Nanobody variants against the HTH-type transcriptional regulator yqaF

Target, yqaF: MKIGKSLRETRLAAGLTQTEMAAGVASESFYSKVERGIHNIDADTLVKLLKARKINPVGFFKQAIDIAGNEKNTASNR

Starting nanobody, numbered sequentially rather than by an antibody scheme: QVQLVESGGGLVQPGGSLRLSCAASGFTLNDYVMNWVRQPPGKGLEWVSGITVKTGITTYADSVEGRFTIIRDNDKKMVYLQMTSLKTEDTAVYYCARYDFYSGGDEPDHEGQGTQVTVSS

Predicted complex (target, then binder):
């Protein structure tokens, strides 16, 4: 499951900067590390981010799972 | 070659409706984040709406939520923006933009030429 990439996809589709995405929930620096896969994020903080940006958590996790599947398939090509 | 072509703009009265189209070619549409952005007269670009890869999670600027709907048709390689209850402040050139969320920065890697929407009495 690719939480950081799902966050980046969702943020870009929402027209937000990393600062705007993290605002009121976490520091921009922490959020940036999470997007890049350098730092983990706990479930409570993740849900707060998604709620603050009015993102459906079920759709978000489905997206994160789909990203992990696609990367595996893409890496096995060619 | 990647190409995005917007159409469907025009002159409409306040309260009216329009549907903008973005014809995409040269790529698989649902592999990319797609946004509608607009540029009002004499102002910078303003994000309007976006749709995520595969799952199609849609998002809207507060100013258009409840009035605009983004629609993606992967078979026809089209992204639409259905606009209703149009206001004079919706007057702008509207662009569709493609983003590569796997790599690159936060800027779109391709944009169309834009389509003019004018909301006036």
């Amino acid at each position: 499951m690719k939480i950081g990439k799902s966050l980046r996809e969702t943020r870009l589709a929402a027209g937000l900067t990393q600062t705007e995405m993290a605002a009121g929930v976490a520091s921009e620096s922490f959020y940036s590390k999470v997007e890049r896969g350098i730092h983990n994020i706990d479930a409570d903080t993740l849900v707060k981010l998604l709620k603050a940006r009015k993102i459906n958590p079920v759709g978000f996790f489905k997206q994160a799972i789909d990203i992990a599947g696609n990367e595996k398939n893409t890496a096995s090509n060619r | 070659q990647v190409q995005l072509v917007e159409s469907g703009g025009g002159l409409v009265q306040p309260g009216g409706s329009l549907r903008l189209s973005c014809a995409a070619s040269g790529f698989t549409l649902n592999d990319y984040v797609m946004n509608w952005v607009r540029q009002p007269p004499g102002k910078g670009l303003e994000w309007v709406s976006g749709i995520t890869v595969k799952t199609g999670i849609t998002t809207y600027a507060d100013s258009v939520e409840g009035r605009f709907t983004i629609i993606r048709d992967n078979d026809k390689k089209m992204v639409y923006l259905q606009m209703t209850s149009l206001k004079t402040e919706d007057t702008a050139v509207y662009y569709c933009a493609r983003y590569d969320f796997y790599s690159g920065g936060d800027e779109p890697d391709h944009e169309g030429q834009g389509t003019q929407v004018t909301v006036s009495s």

All structures here are computed rather than measured, so every effect on binding is a prediction.

1. The binder's Y102 only grazes the target's R8. Is Y102->R a neutral change as far as binding goes? Prediction: No, it's beneficial, and this design becomes the current lead. The arginine lies at the edge of the interface, in light contact with target I67 and N70. Such faint contacts explain little, though a positive charge may suit the neighborhood of the target's acidic E71.

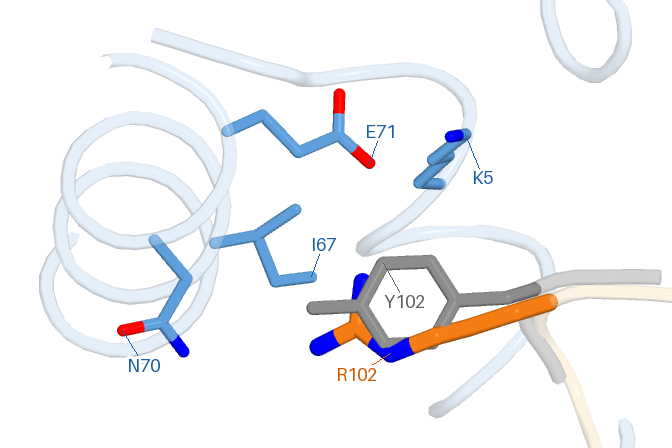
Y102->R, with the old side chain in gray, the new one in orange, and target K5, I67, N70 and E71 in blue. Only one of the repeated predictions is pictured each time, with dashes for its possible hydrogen bonds; only those that persist from model to model count as bonds in the text.

2. The binder's D100 makes only marginal contact with target R8. Would ordering D100->N give me a better binder than I have now? Prediction: No, a far worse binder, so D100 stays. The variant has no reliable placement on the target. Asparagine is close to aspartate in size but uncharged, which suggests that the negative charge matters, perhaps by attracting R8 or by organizing the binder's own loop.

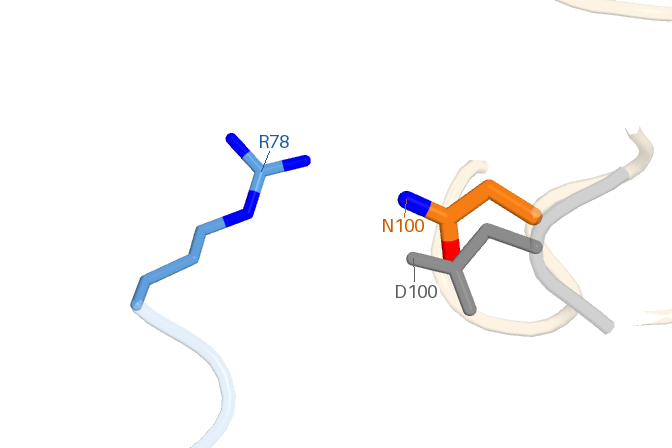
D100->N, shown with target R78.

3. The binder's I57 rests against target G59 and Q63. How does I57->V look for binding? Prediction: Poor; binding deteriorates, and the swap is dropped. Valine keeps the contact with G59 but not Q63. Elsewhere, binder W47 loses its packing against target A13, and binder V53 loses both its packing and its backbone hydrogen bond with target E9. In this design, the shorter side chain seems to loosen the surrounding patch.

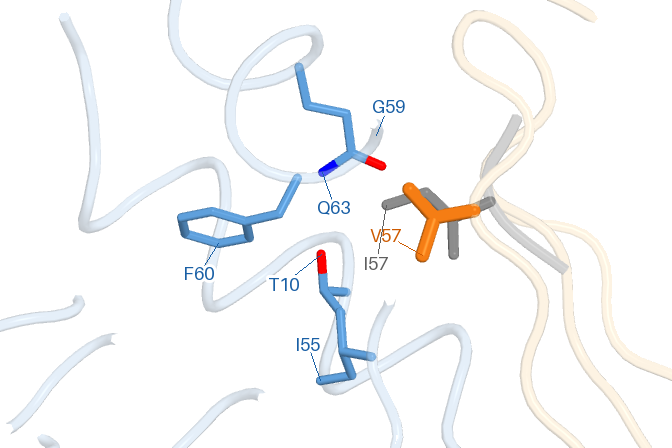
I57->V among target T10, I55, G59, F60 and Q63.

4. The binder's I51 scarcely reaches target A13. Is I51->F a neutral change for binding? Prediction: No, it's detrimental, and the current lead stands. Phenylalanine has the same faint contact with A13, so the interface offers no explanation. The larger ring may fit less well within the nanobody itself.

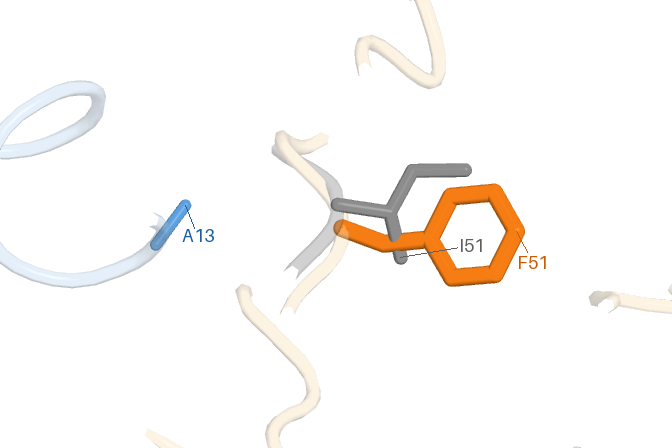
I51->F beside target A13.

5. The binder's D106 forms salt bridges with target R8 and R11 and lies against L12. Would ordering D106->L give me a better binder? Prediction: No, a much worse one, so D106 is kept. The modeled complex no longer has a dependable arrangement. Leucine could in principle suit the nonpolar L12, but it cannot pair with the arginines, and that is the likely cost.

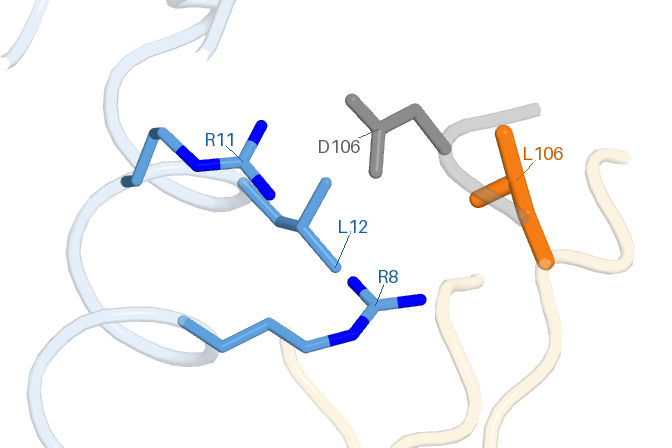
D106->L, overlaid on the earlier design's pose, with target R8, R11 and L12.

6. In the current lead, G50 just brushes target A13. How does G50->S look for binding? Prediction: Very poor; binding deteriorates sharply, and glycine stays. Where this variant sits on the target is uncertain. The binder's backbone passes close to the end of a target helix here, and there may be no room for even a small side chain.

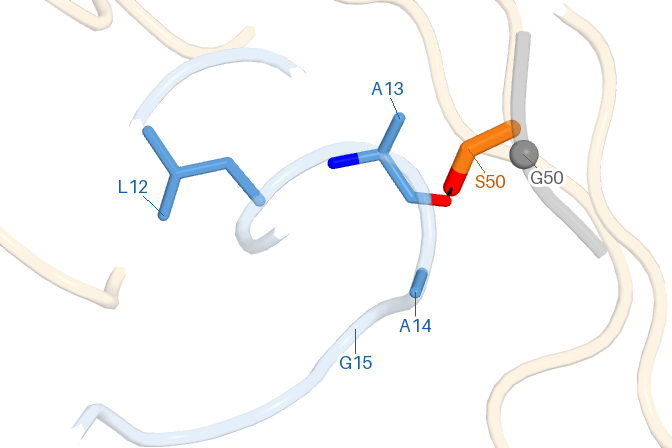
G50->S facing target L12, A13, A14 and G15.

7. The binder's G105 hydrogen-bonds through its backbone to target R8. Is G105->S neutral as far as binding goes? Prediction: No, it's beneficial, and the current lead now carries S105 along with R102. Serine makes the same backbone bond, so the contacts do not account for the gain. A subtle effect on the loop's shape or flexibility is possible.

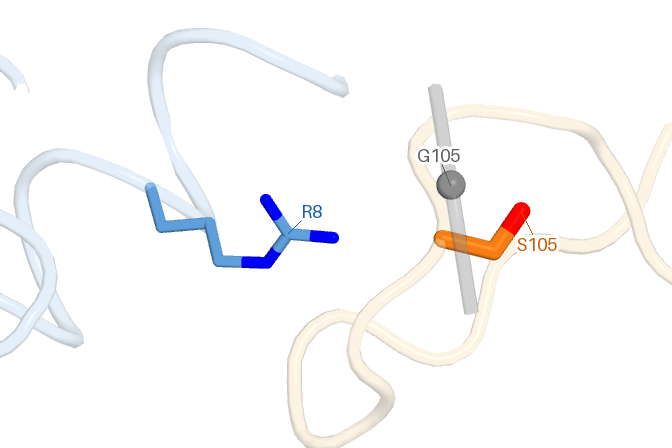
G105->S next to target R8.

8. The backbone of binder S105 bonds to target R8, while binder D106 pairs with target R8 and R11 and leans on L12. Would ordering S105->G with D106->Y improve on the binder I have now? Prediction: No, it gives a far worse binder, and neither swap is kept. No trustworthy binding geometry emerges. The swaps are not separated here, but earlier leads dock with G105, so losing the aspartate's charge is the likelier main cause.

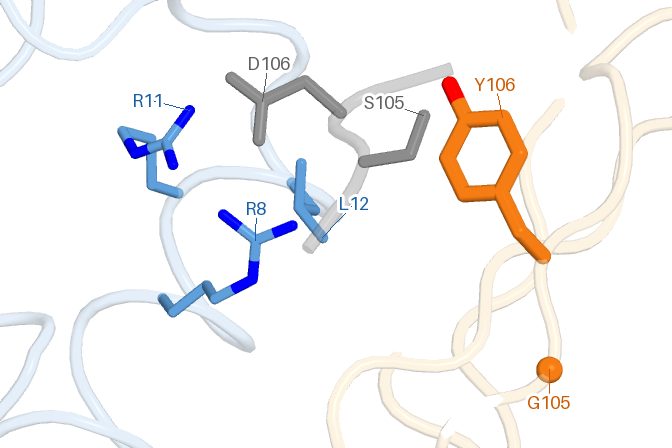
S105->G and D106->Y, overlaid on the earlier design's pose, with target R8, R11 and L12.

9. The binder's T52 sits against target E9 and Q63 and hydrogen-bonds to Q63, while its T55 touches target K62. How do T52->L and T55->F together look for binding? Prediction: Very poor; binding falls steeply, and the current lead is unchanged. The variant cannot be placed with confidence. Both swaps replace a small polar side chain with a larger nonpolar one, so crowding is plausible, but this design alone cannot show which is responsible.

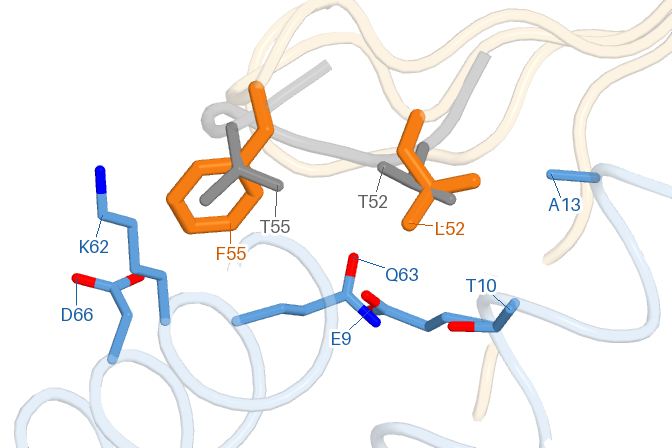
T52->L and T55->F with target E9, T10, A13, K62, Q63 and D66.

10. The binder's R102 lightly touches target I67 and N70, and its D106 bridges to target R8 and R11 while contacting L12. Is R102->Y with D106->F a neutral change for binding? Prediction: No, it's highly detrimental, and both swaps are discarded. The binder's position on the target is unresolved. Since the starting design docks with Y102, suspicion falls mainly on position 106, where leucine, tyrosine and phenylalanine all remove the charge and all accompany a large predicted loss.

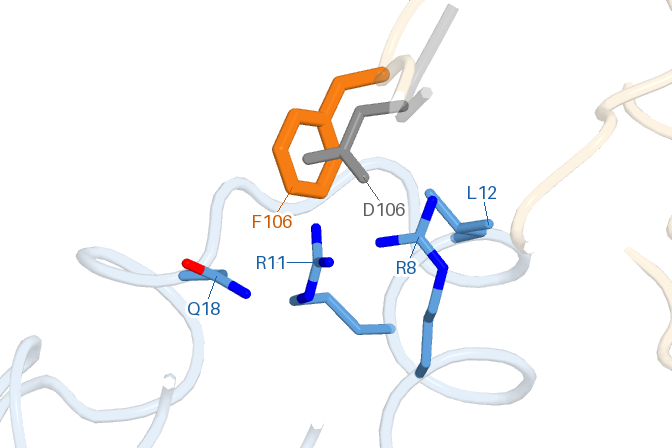
D106->F, overlaid on the earlier design's pose, with target R8, R11, L12 and Q18.

11. The binder's T55 touches target K62, and its T59 hydrogen-bonds to the backbone of target A13 and rests on A14. Would ordering T55->F with T59->Y give me a better binder? Prediction: Yes, a far better binder, and both swaps join the current lead. F55 spreads across target K62, Q63 and D66, while Y59 covers target T10, A13 and A14. Binder K54 gains packing and a salt bridge with target D66, and binder F101 reaches target K5. Hydrogen bonds are lost from binder T59 and W47 to the A13 backbone, and from binder T52 to Q63. Broader coverage of the helices and the new salt bridge probably outweigh those losses, though neither swap can be credited alone. Because F55 is accommodated here, T52->L becomes the likelier problem in design 9.

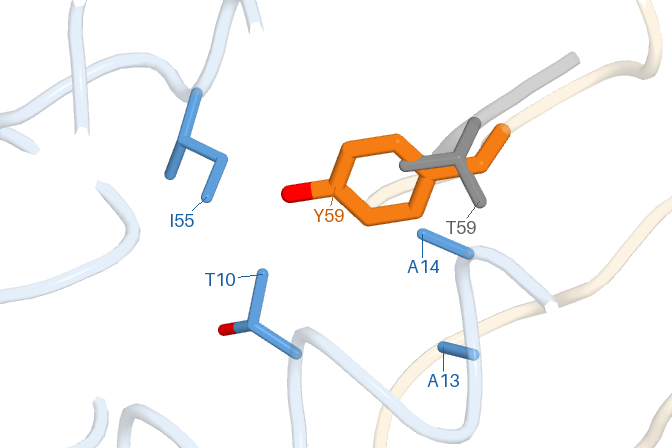
T59->Y with target T10, A13, A14 and I55.

12. The binder's G50 still has only a glancing contact with target A13. How does G50->L look for binding? Prediction: Very poor; binding deteriorates greatly, and G50 is retained. The modeled binder finds no convincing seat on the target. Polar serine and nonpolar leucine fare alike, which points to a lack of space or a need for glycine's backbone freedom.

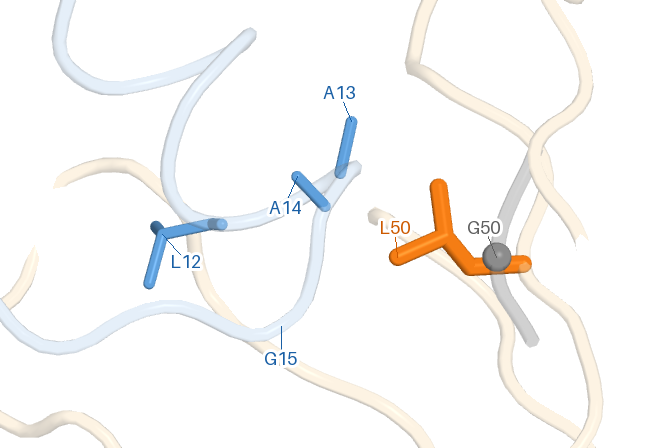
G50->L facing target L12, A13, A14 and G15.

13. In the current lead, I57 lies against target G59. Is I57->V a neutral change in this setting? Prediction: Yes, about neutral, and the current lead keeps I57. Valine only skims target N56, G59 and Q63, and binder F101 loses its packing with target K5. The same swap carries a predicted penalty in design 3, so the flanking F55 and Y59 may now support this part of the binder enough to make position 57 less important.

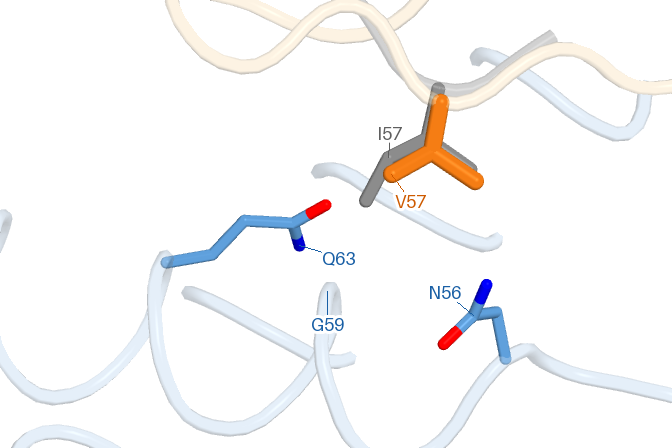
I57->V near target N56, G59 and Q63.

14. The binder's G104 is in slight contact with target R8. Would ordering G104->D give me a better binder than I have now? Prediction: No, a roughly equivalent binder, so the swap is not carried forward. Aspartate stays at the fringe of R8 and forms no salt bridge. An opposite charge nearby apparently adds little unless it is positioned to pair.

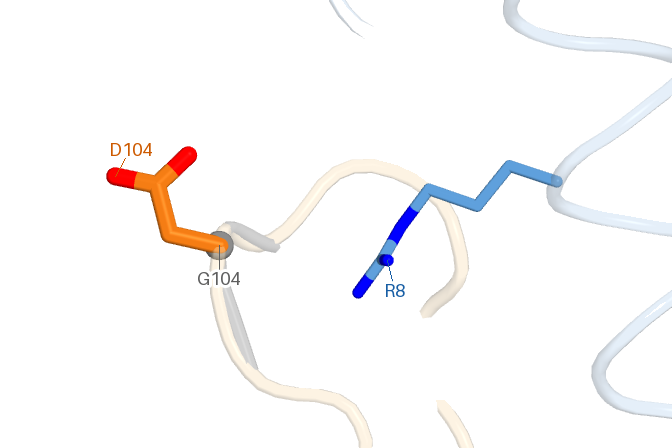
G104->D beside target R8.

15. The binder's F101 nestles against target K5, R8, E9 and I67, and both it and binder S105 make backbone hydrogen bonds to R8. How do F101->Y and S105->I together look for binding? Prediction: Unremarkable, with binding essentially unchanged, and neither is adopted. All of those contacts persist. Tyrosine preserves the aromatic ring, and backbone bonds need no particular side chain, which probably explains the tolerance.

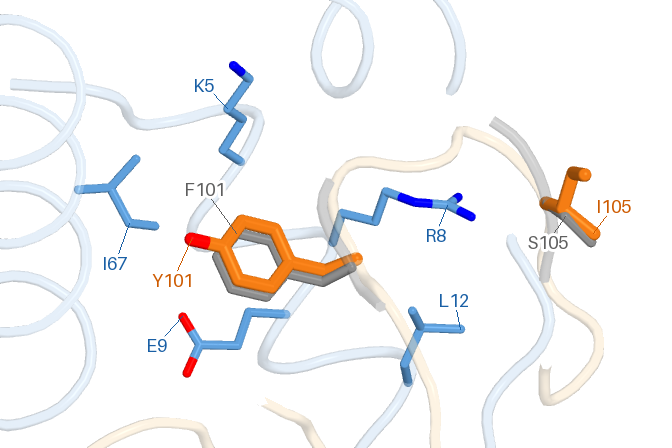
F101->Y and S105->I with target K5, R8, E9, L12 and I67.

16. The binder's V33 sits on target L12 and A13, and its S105 bonds through the backbone to target R8. Is V33->I with S105->G neutral as far as binding goes? Prediction: Yes, roughly neutral, and the current lead stands. Isoleucine keeps valine's contacts and also reaches target E9, while glycine keeps the bond to R8. Given design 7, a gain at position 33 may offset a loss at 105, or neither swap may matter much here.

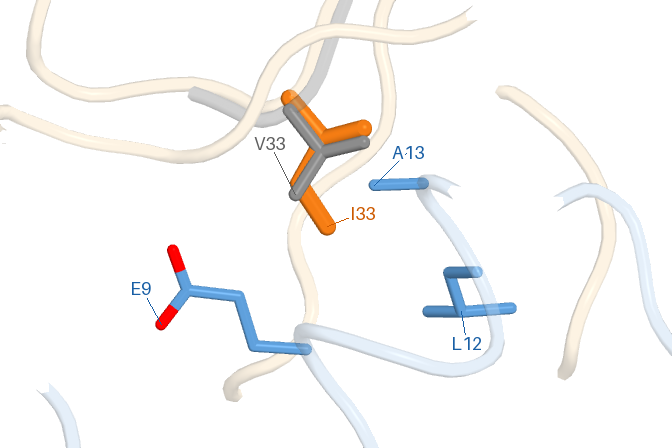
V33->I with target E9, L12 and A13.

The best design overall is design 11, which carries Y102->R, G105->S, T55->F and T59->Y. It is predicted to bind far better than the start, and its interface is modeled with confidence.

Its sequence: QVQLVESGGGLVQPGGSLRLSCAASGFTLNDYVMNWVRQPPGKGLEWVSGITVKFGITYYADSVEGRFTIIRDNDKKMVYLQMTSLKTEDTAVYYCARYDFRSGSDEPDHEGQGTQVTVSS

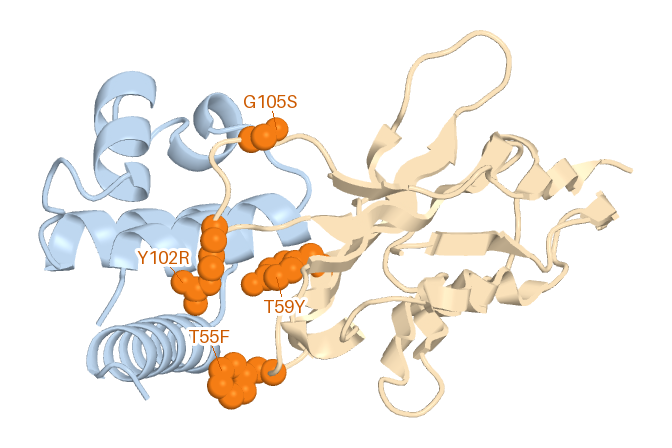
The whole final complex, with the target in pale blue, the binder in pale orange and the side chains that differ from the start as orange spheres.

The predictions favor a binder that covers the target's helical surfaces from K5 to A14 and from G59 to E71, with matching charges in place. Target R8 is central: it pairs with binder D106, as does target R11, and it hydrogen-bonds to the binder's backbone at F101, S103 and S105. Aspartate is favored at binder position 106, and also at 100 despite little direct contact. On the other helix, binder K54 pairs with target D66, and binder R102 with target E71, although R102 also lies near the target's like-charged K5.

For packing, the predictions favor F55 and Y59 together on the binder, with an aromatic ring at 101 and valine or possibly isoleucine at 33 over target L12 and A13. Binder N35, W47 and V53 also contribute contacts but are never varied. In the best design, positions 57, 104 and 105 appear to tolerate the swaps tried. The changes to avoid are removing the binder's charge at 100 or 106, adding a side chain at G50, putting phenylalanine at 51 and, less certainly, replacing T52 with leucine.